Side-chain preferences of a minibinder against a RelE/ParE family toxin

The target is a RelE/ParE family toxin from a type II toxin-antitoxin system of Sphingobacteriaceae. The site is a largely hydrophobic face of beta strands, bordered by loops and a helix.

Target sequence: MSLPVFWTPEAEDTFGSIIDFIRNNWGEKHAVNFIKRSEKVINTISTQPYMFKGSYSQNIRQGFVTKQRSLFYQINDNYIVILFFWDNRQEPII

Starting binder, 82 residues: NLEEEEEAFKGLTAAEAAQELLFVIALVFAQNPGKLDAIQLIINGVTDEEAKKDAKEIKKVAESGDRKALIKEIYKFVRKYQ

This is the structural model for those sequences.
């Protein structure tokens, strides 16, 4: 059974920013691949929310899309919130 | 509980401190901005003195209430030590 997944505005903005960065530097094929990988990670989170590691003190976890790109999400009783996407090689716009 | 949290952060490398600071950004976006105790736990637990000094500056920015400045300072820390 999968949990419903919601996105913060920051998640939408950081996702779009990373996609634009990839597209501008490596082209559409790489941007599409990142989108597809992100969708797979989110689907995994929706069915196995505790699969990824979190900080000791919080219900927040980090899911890896690639070695350098990840997303952070919050686990609630009966739903998931995607908080933001992170790229080690790009200065954040937020 | 605080004692368990302090023990979990004891002996952090600078890179591990950077990783924990990414979770501080997540706390901000989860709309839990009132208590950023995690930064103090990171300061107390990181063994690298330069990283400890840098994390103390991040705490000062956090206390100012400027969320954008906080995120930028954490990004700088992550880039420096990761």
């Amino acid at each position: 059974m999968s949990l419903p997944v919601f996105w913060t505005p920051e998640a939408e903005d950081t996702f779009g920013s990373i996609i634009d960065f990839i597209r501008n530097n490596w082209g559409e094929k790489h941007a599409v691949n990142f989108i597809k990988r992100s969708e797979k990670v989110i689907n995994t989170i929706s069915t196995q929310p505790y699969m990824f590691k979190g900080s000791y003190s919080q219900n927040i976890r980090q899911g890896f899309v690639t070695k350098q790109r990840s997303l952070f999400y919050q686990i609630n009783d009966n739903y998931i919130v995607i908080l933001f996407f992170w790229d080690n090689r790009q200065e954040p716009i937020i | 509980n605080l004692e368990e949290e302090e023990e979990a952060f004891k002996g952090l490398t600078a890179a591990e401190a950077a990783q924990e600071l990414l979770f501080v950004i997540a706390l901000v976006f989860a709309q839990n901005p009132g208590k950023l105790d995690a930064i103090q736990l990171i300061i107390n637990g990181v063994t690298d003195e330069e990283a400890k000094k840098d994390a103390k500056e991040i705490k000062k920015v956090a206390e100012s209430g400027d969320r954008k400045a906080l995120i930028k300072e954490i990004y700088k820390f992550v880039r420096k030590y990761q």

Nothing here is measured: structures and outcomes alike are computed.

Initially, binder helix 2 lies across the target's strand residues Ile60, Phe72, Leu83, Phe84 and Trp86. Helix 5 meets target Trp86 and the loop beyond it, while helix 1 reaches target Tyr56 in another loop. Each mutant carries binder replacements made in, and judged against, the current lead, meaning the best design so far.

Phenylalanine 23 to arginine with tyrosine 75 to leucine is computed to be highly unfavorable. Binder Phe23, on helix 2, originally rests against target Gly54, Ser55, Ile60, Arg61 and Phe72, while binder Tyr75, on helix 5, covers target Trp86 and the following loop. The mutant cannot be placed reliably, so the cost of burying a charge is only a plausible explanation.

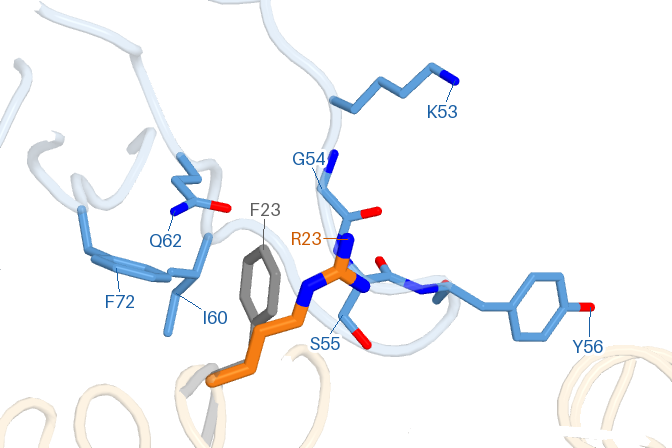
Phenylalanine 23 to arginine, overlaid on the earlier pose, with the old side chain gray, the new orange, and target residues including Ile60 and Phe72 blue. In every panel, a dashed line is a polar contact in that particular model; the text goes by what most predictions agree on, which may be fewer bonds.

Glutamate 5 to arginine with alanine 26 to tryptophan underperforms in silico. Arg5, on binder helix 1, only grazes target Tyr56. The tryptophan, on helix 2, keeps target Ile60 but trades Phe72 for Thr8, Leu83 and Phe84. Binder Leu27 and Ala30 lose their strand contacts, suggesting that the large ring displaces its neighbors.

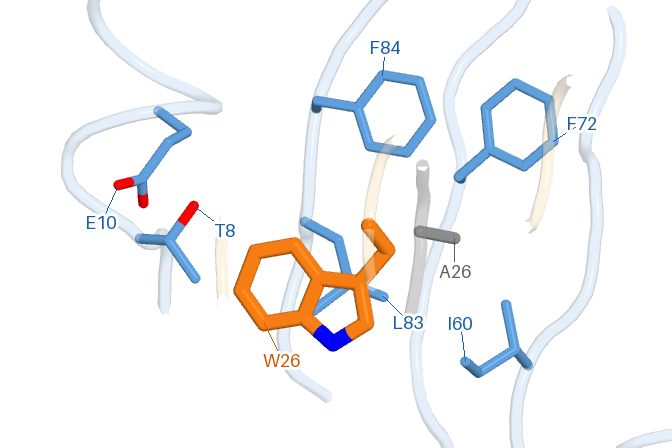
Alanine 26 to tryptophan, with target Thr8, Ile60, Phe72, Leu83 and Phe84.

For glutamate 5 to leucine, phenylalanine 29 to alanine and tyrosine 75 to lysine, the predicted effect is negative. The leucine gains target Tyr56, but the alanine, on helix 2, meets target Leu83 instead of Glu10 and Phe84, and the lysine retains only target Trp86. Losing two aromatic rings may outweigh the new packing.

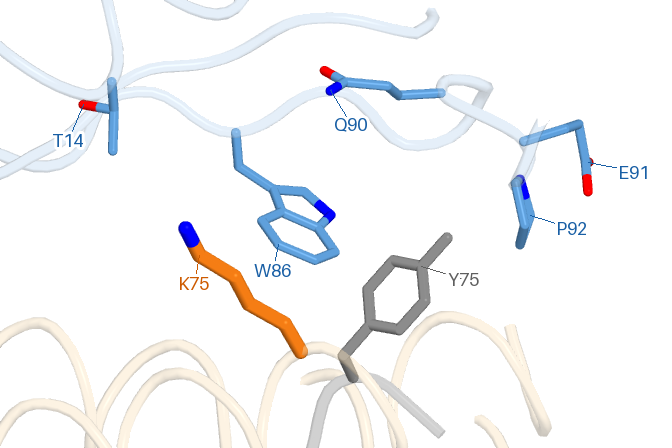
Tyrosine 75 to lysine, with target Trp86, Gln90, Glu91 and Pro92.

Leucine 22 to phenylalanine is disfavored by the calculation. Either side chain reaches from helix 2 to target Phe72 and Trp86, but binder Val78 now loses target Trp86 and binder Tyr75 stops packing against target Glu91. The larger ring may crowd helix 5.

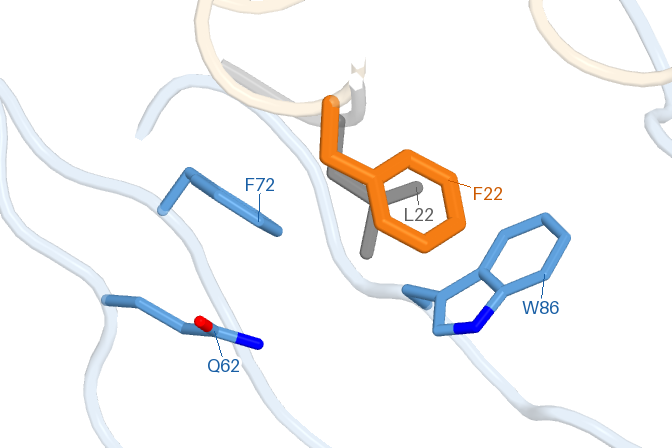
Leucine 22 to phenylalanine, beside target Gln62, Phe72 and Trp86.

Leucine 22 to arginine, alanine 30 to leucine and isoleucine 71 to phenylalanine are together computed to be about neutral, so the lead stands. The arginine keeps target Phe72 and Trp86, perhaps because its flat, charged tip suits aromatic faces. The new leucine adds target Ile60 and Gln74, and the phenylalanine keeps target Ile94. Contacts lost by binder Ala26 and Leu27 may offset these gains.

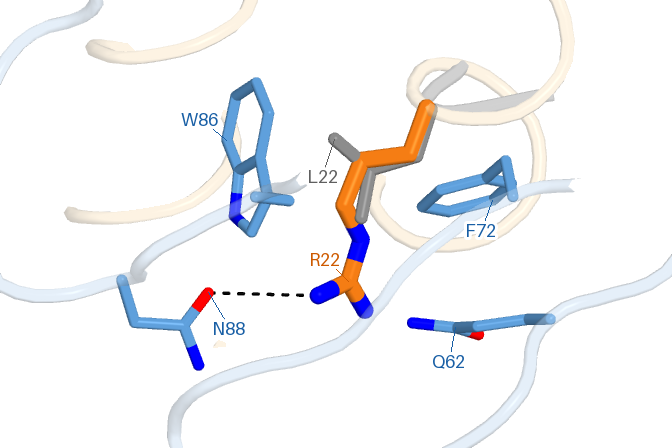
Leucine 22 to arginine, beside target Phe72, Trp86 and Asn88.

The mutant with glutamate 4 to aspartate, leucine 22 to methionine and tyrosine 75 to lysine is expected to be a weaker binder. Binder position 4 makes no lasting contact either way, and the methionine keeps leucine's partners. The lysine lies along target Pro92 and Ile94, moving the backbone hydrogen bond from Glu91 to Ile94. It leaves target Trp86, which may contribute to the decline.

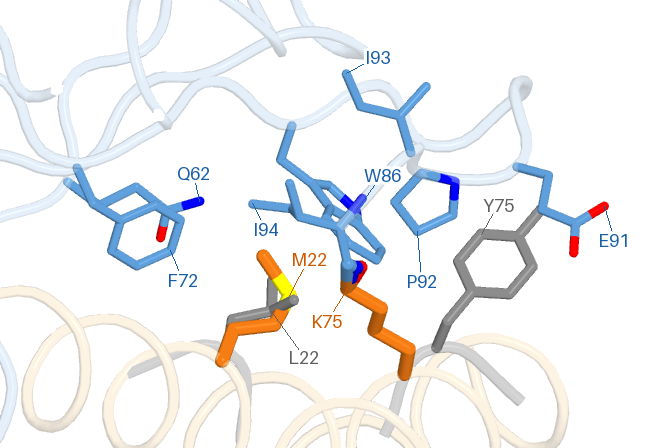
Tyrosine 75 to lysine and leucine 22 to methionine, with target Phe72, Trp86, Pro92 and Ile94.

Combining glutamate 5 to proline, leucine 22 to isoleucine and alanine 26 to leucine is strongly disfavored by the calculation. No dependable binding arrangement emerges. Proline could disturb helix 1, while the other replacements reshape the surface that meets target Phe72, but these effects cannot be separated.

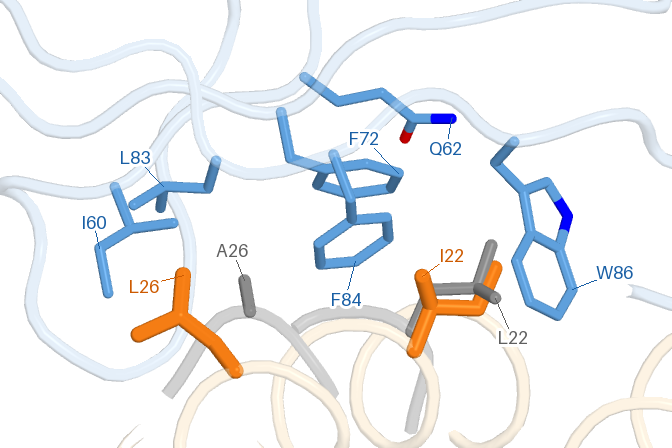
Leucine 22 to isoleucine and alanine 26 to leucine, with target Ile60, Phe72 and Trp86.

Phenylalanine 9 to leucine with phenylalanine 23 to aspartate has a large negative predicted effect. Binder position 9 stays at the margin of the interface. The aspartate hydrogen-bonds to target Ser55 but gives up all the ring's packing, and a polar bond probably cannot repay that loss.

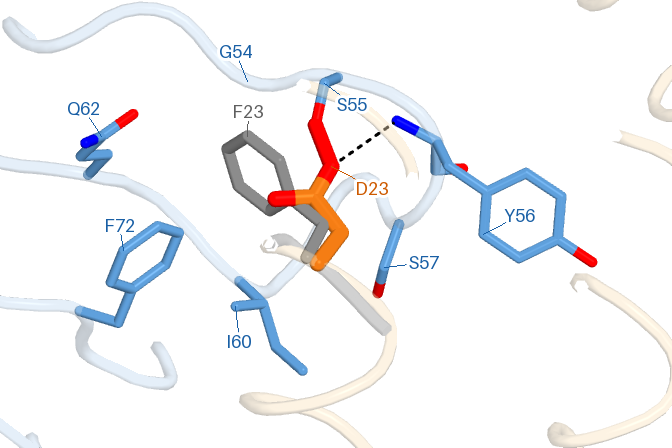
Phenylalanine 23 to aspartate, near target Ser55, Ile60 and Phe72.

Alanine 26 to threonine with phenylalanine 29 to leucine underperforms badly in silico. In the lead, the alanine fits against target Ile60 and Phe72, and the ring against target Glu10 and Phe84. The mutant's placement is uncertain, though branched, polar threonine may suit both the helix and this greasy spot poorly.

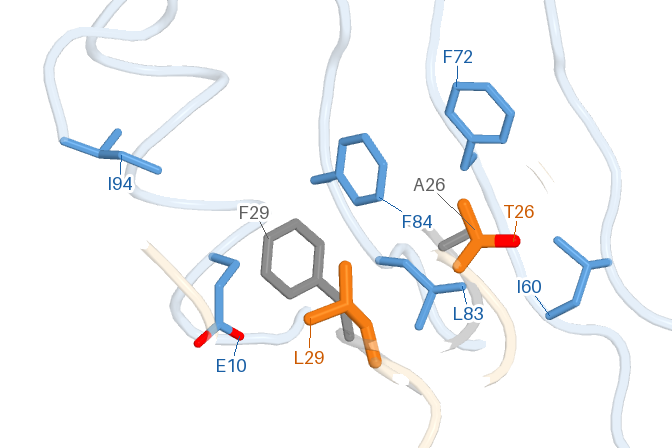
Alanine 26 to threonine and phenylalanine 29 to leucine, with target Glu10, Ile60, Phe72 and Phe84.

Isoleucine 25 to valine, phenylalanine 29 to arginine and tyrosine 75 to isoleucine are jointly computed to be favorable, and this mutant becomes the current lead. The valine keeps target Phe84, the arginine keeps target Glu10 and Phe84, and the new isoleucine holds only target Trp86. Elsewhere, target Tyr56 gains a hydrogen bond with the backbone of binder Val24 and contact with binder Ala38. The binder may be settling differently, but no single replacement can be credited.

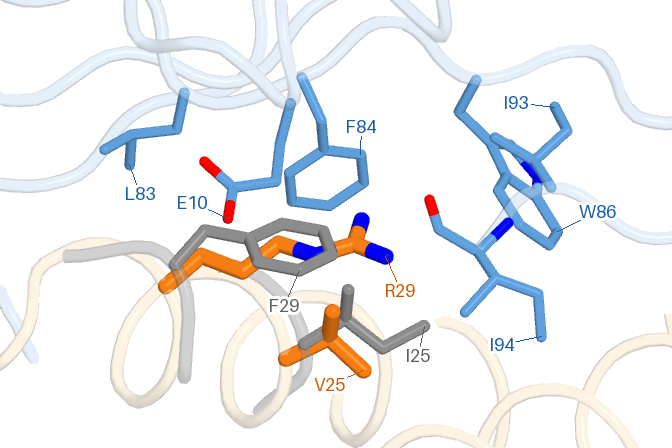
Phenylalanine 29 to arginine and isoleucine 25 to valine, with target Glu10, Phe84 and Trp86.

Glutamine 19 to asparagine with arginine 29 to phenylalanine outperforms that lead in silico, and both are carried forward. The shorter amide, on helix 2, preserves the hydrogen bond to target Gln62. The restored ring adds target Ile94 to Glu10 and Phe84, suggesting that the previous gain does not depend on arginine.

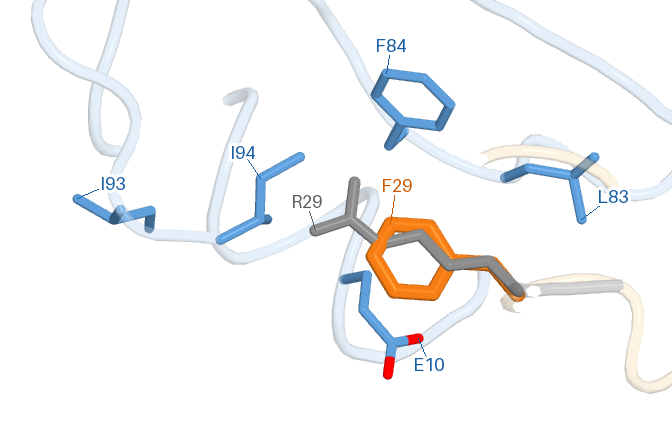
Arginine 29 to phenylalanine, near target Glu10, Phe84 and Ile94.

With phenylalanine 23 to serine and valine 25 to isoleucine, the design is expected to be a much weaker binder. Binder position 25 touches target Phe84 either way. The serine hydrogen-bonds to target Ser55, while binder Glu20 loses its own bond to that residue. As with aspartate, the missing ring packing is the likelier cause.

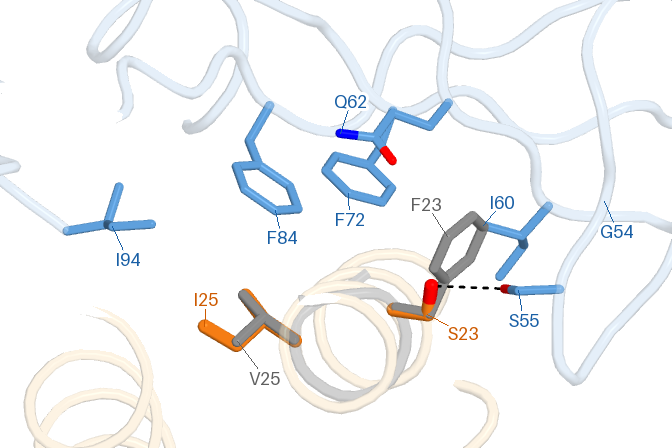
Phenylalanine 23 to serine and valine 25 to isoleucine, with target Ser55, Phe72 and Phe84.

The calculation heavily disfavors leucine 22 to phenylalanine, alanine 26 to valine and valine 78 to asparagine.

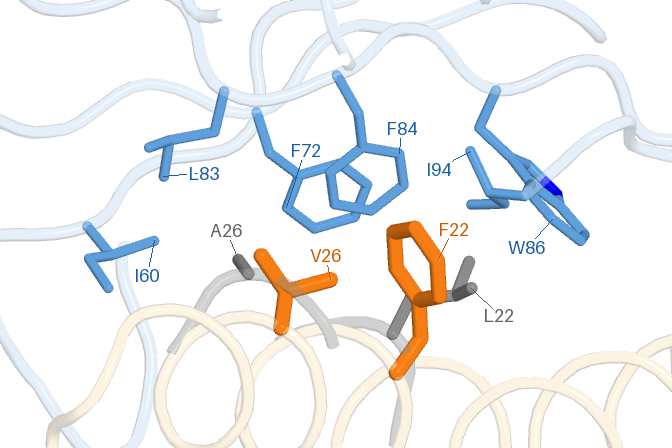
Alanine 26 to valine and leucine 22 to phenylalanine, overlaid on the earlier pose with target Ile60, Phe72 and Trp86.

Phenylalanine 23 to tryptophan with leucine 27 to phenylalanine is computed to be very unfavorable. The tryptophan keeps all the old ring's partners, and the new phenylalanine adds target Tyr56 and Ser57. However, binder Asn19 loses its hydrogen bond to target Gln62 and binder Ala26 leaves target Ile60, so the extra bulk may unseat helix 2.

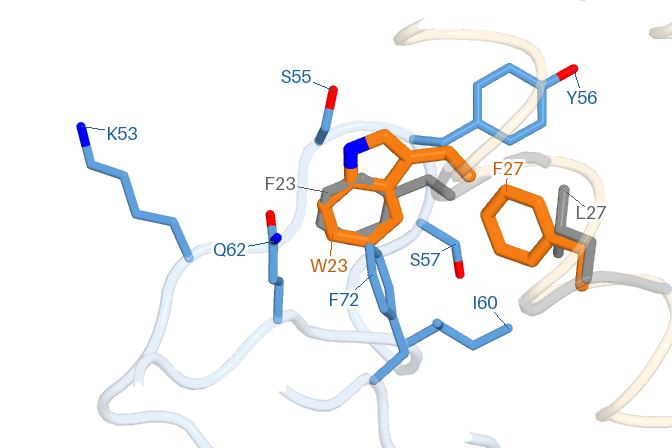
Phenylalanine 23 to tryptophan and leucine 27 to phenylalanine, with target Tyr56, Ser57, Ile60 and Phe72.

For leucine 27 to isoleucine alone, the predicted effect is strongly negative. This helix 2 side chain leaves target Ile60 on the strand for Ser57 in the loop. The two residues are equal in size, so the position of the branch appears to matter.

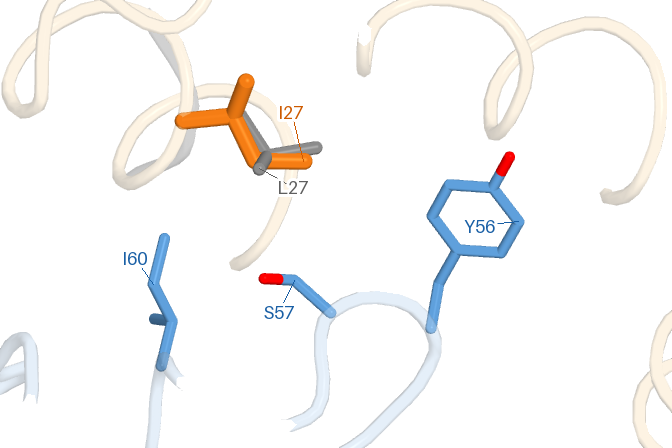
Leucine 27 to isoleucine, beside target Tyr56, Ser57 and Ile60.

Phenylalanine 29 to isoleucine underperforms by a wide margin in silico. The side chain keeps target Phe84 and gains Leu83, but loses Glu10 and Ile94. Phenylalanine and arginine both span target Glu10 and Phe84, a reach that the shorter isoleucine seems to lack.

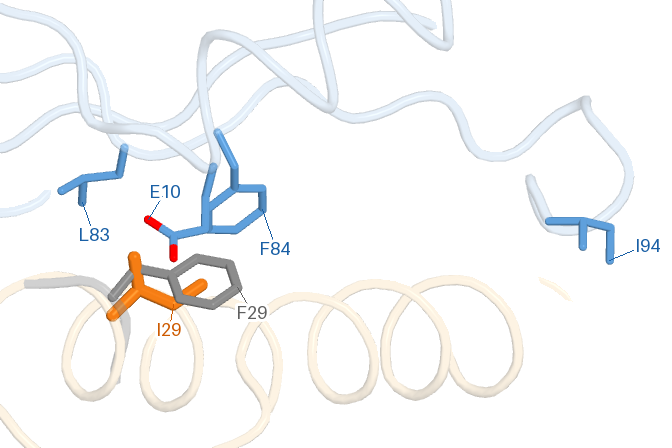
Phenylalanine 29 to isoleucine, with target Glu10, Leu83, Phe84 and Ile94.

Glutamate 5 to leucine is strongly favored by the calculation and joins the current lead. Both side chains touch target Tyr56, but leucine probably offers the ring a better nonpolar surface without burying a charge. Binder Asp37 also gains contact with that tyrosine. In the earlier mutant containing this leucine, the accompanying replacements may have masked its benefit.

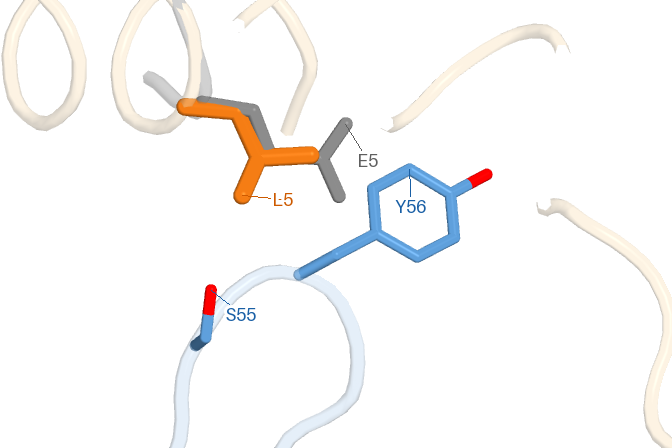
Glutamate 5 to leucine, beside target Ser55 and Tyr56.

Asparagine 19 to tyrosine, phenylalanine 29 to histidine and alanine 30 to leucine are expected to give a far weaker binder. The tyrosine merely brushes target Gln62, losing the hydrogen bond, and the histidine keeps target Glu10 and Phe84 with a more polar ring. The leucine reaches target Ile60 and Gln74, while binder Asn32 loses its hydrogen bond to the latter. The broken bonds may explain part of the drop.

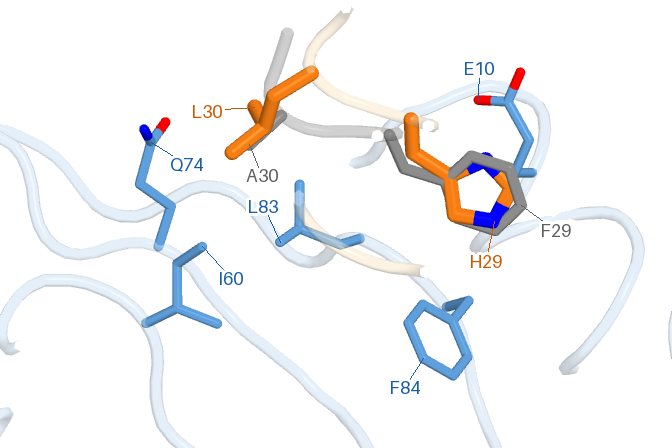
Phenylalanine 29 to histidine and alanine 30 to leucine, with target Glu10, Ile60, Gln74 and Phe84.

The best design overall carries glutamate 5 to leucine, glutamine 19 to asparagine, isoleucine 25 to valine and tyrosine 75 to isoleucine. It far outperforms the start in silico, and its interface is predicted with confidence.

Its sequence: NLEELEEAFKGLTAAEAANELLFVVALVFAQNPGKLDAIQLIINGVTDEEAKKDAKEIKKVAESGDRKALIKEIIKFVRKYQ

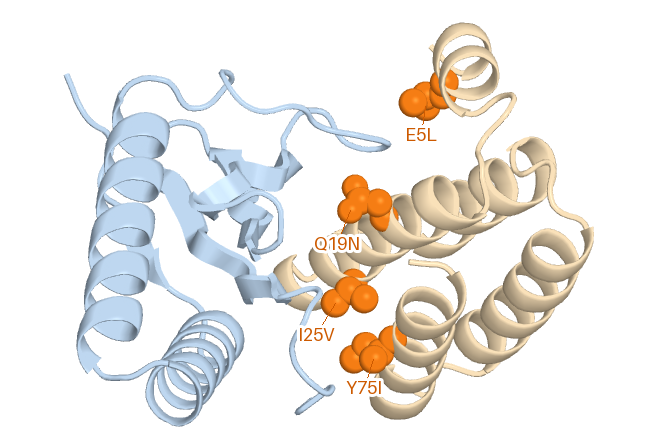
The whole final complex, with the target pale blue, the binder pale orange, and side chains that differ from the start as orange spheres.

The predictions favor a closely fitted, largely hydrophobic helix 2 across the target's strands. They prefer binder Phe23 between target Ser55, Ile60 and Phe72, binder Leu22 against target Phe72 and Trp86, binder Leu27 on target Ile60, and binder Phe29 spanning target Glu10 and Phe84. Arginine is tolerated at binder positions 22 and 29 in combination with other replacements. Around this core, they favor binder Leu5 on target Tyr56, the only gain traced to a single replacement. The best design also keeps binder Asn19 and Glu20 hydrogen-bonded to target Gln62 and Ser55, binder Val25 on target Phe84, and binder Ile75 and Val78 covering target Trp86.

On the binder, the calculations argue directly against phenylalanine at 22 and isoleucine at 27 or 29. Combined mutants also warn against charged, small or oversized side chains at 23, anything larger than alanine at 26, and lysine at 75. The one joining binder Phe22, Val26 and Asn78 yields no trustworthy complex, plausibly because it crowds target Phe72 and sets a polar group against target Trp86. Throughout, the predictions reward fit more than added bulk or extra contacts.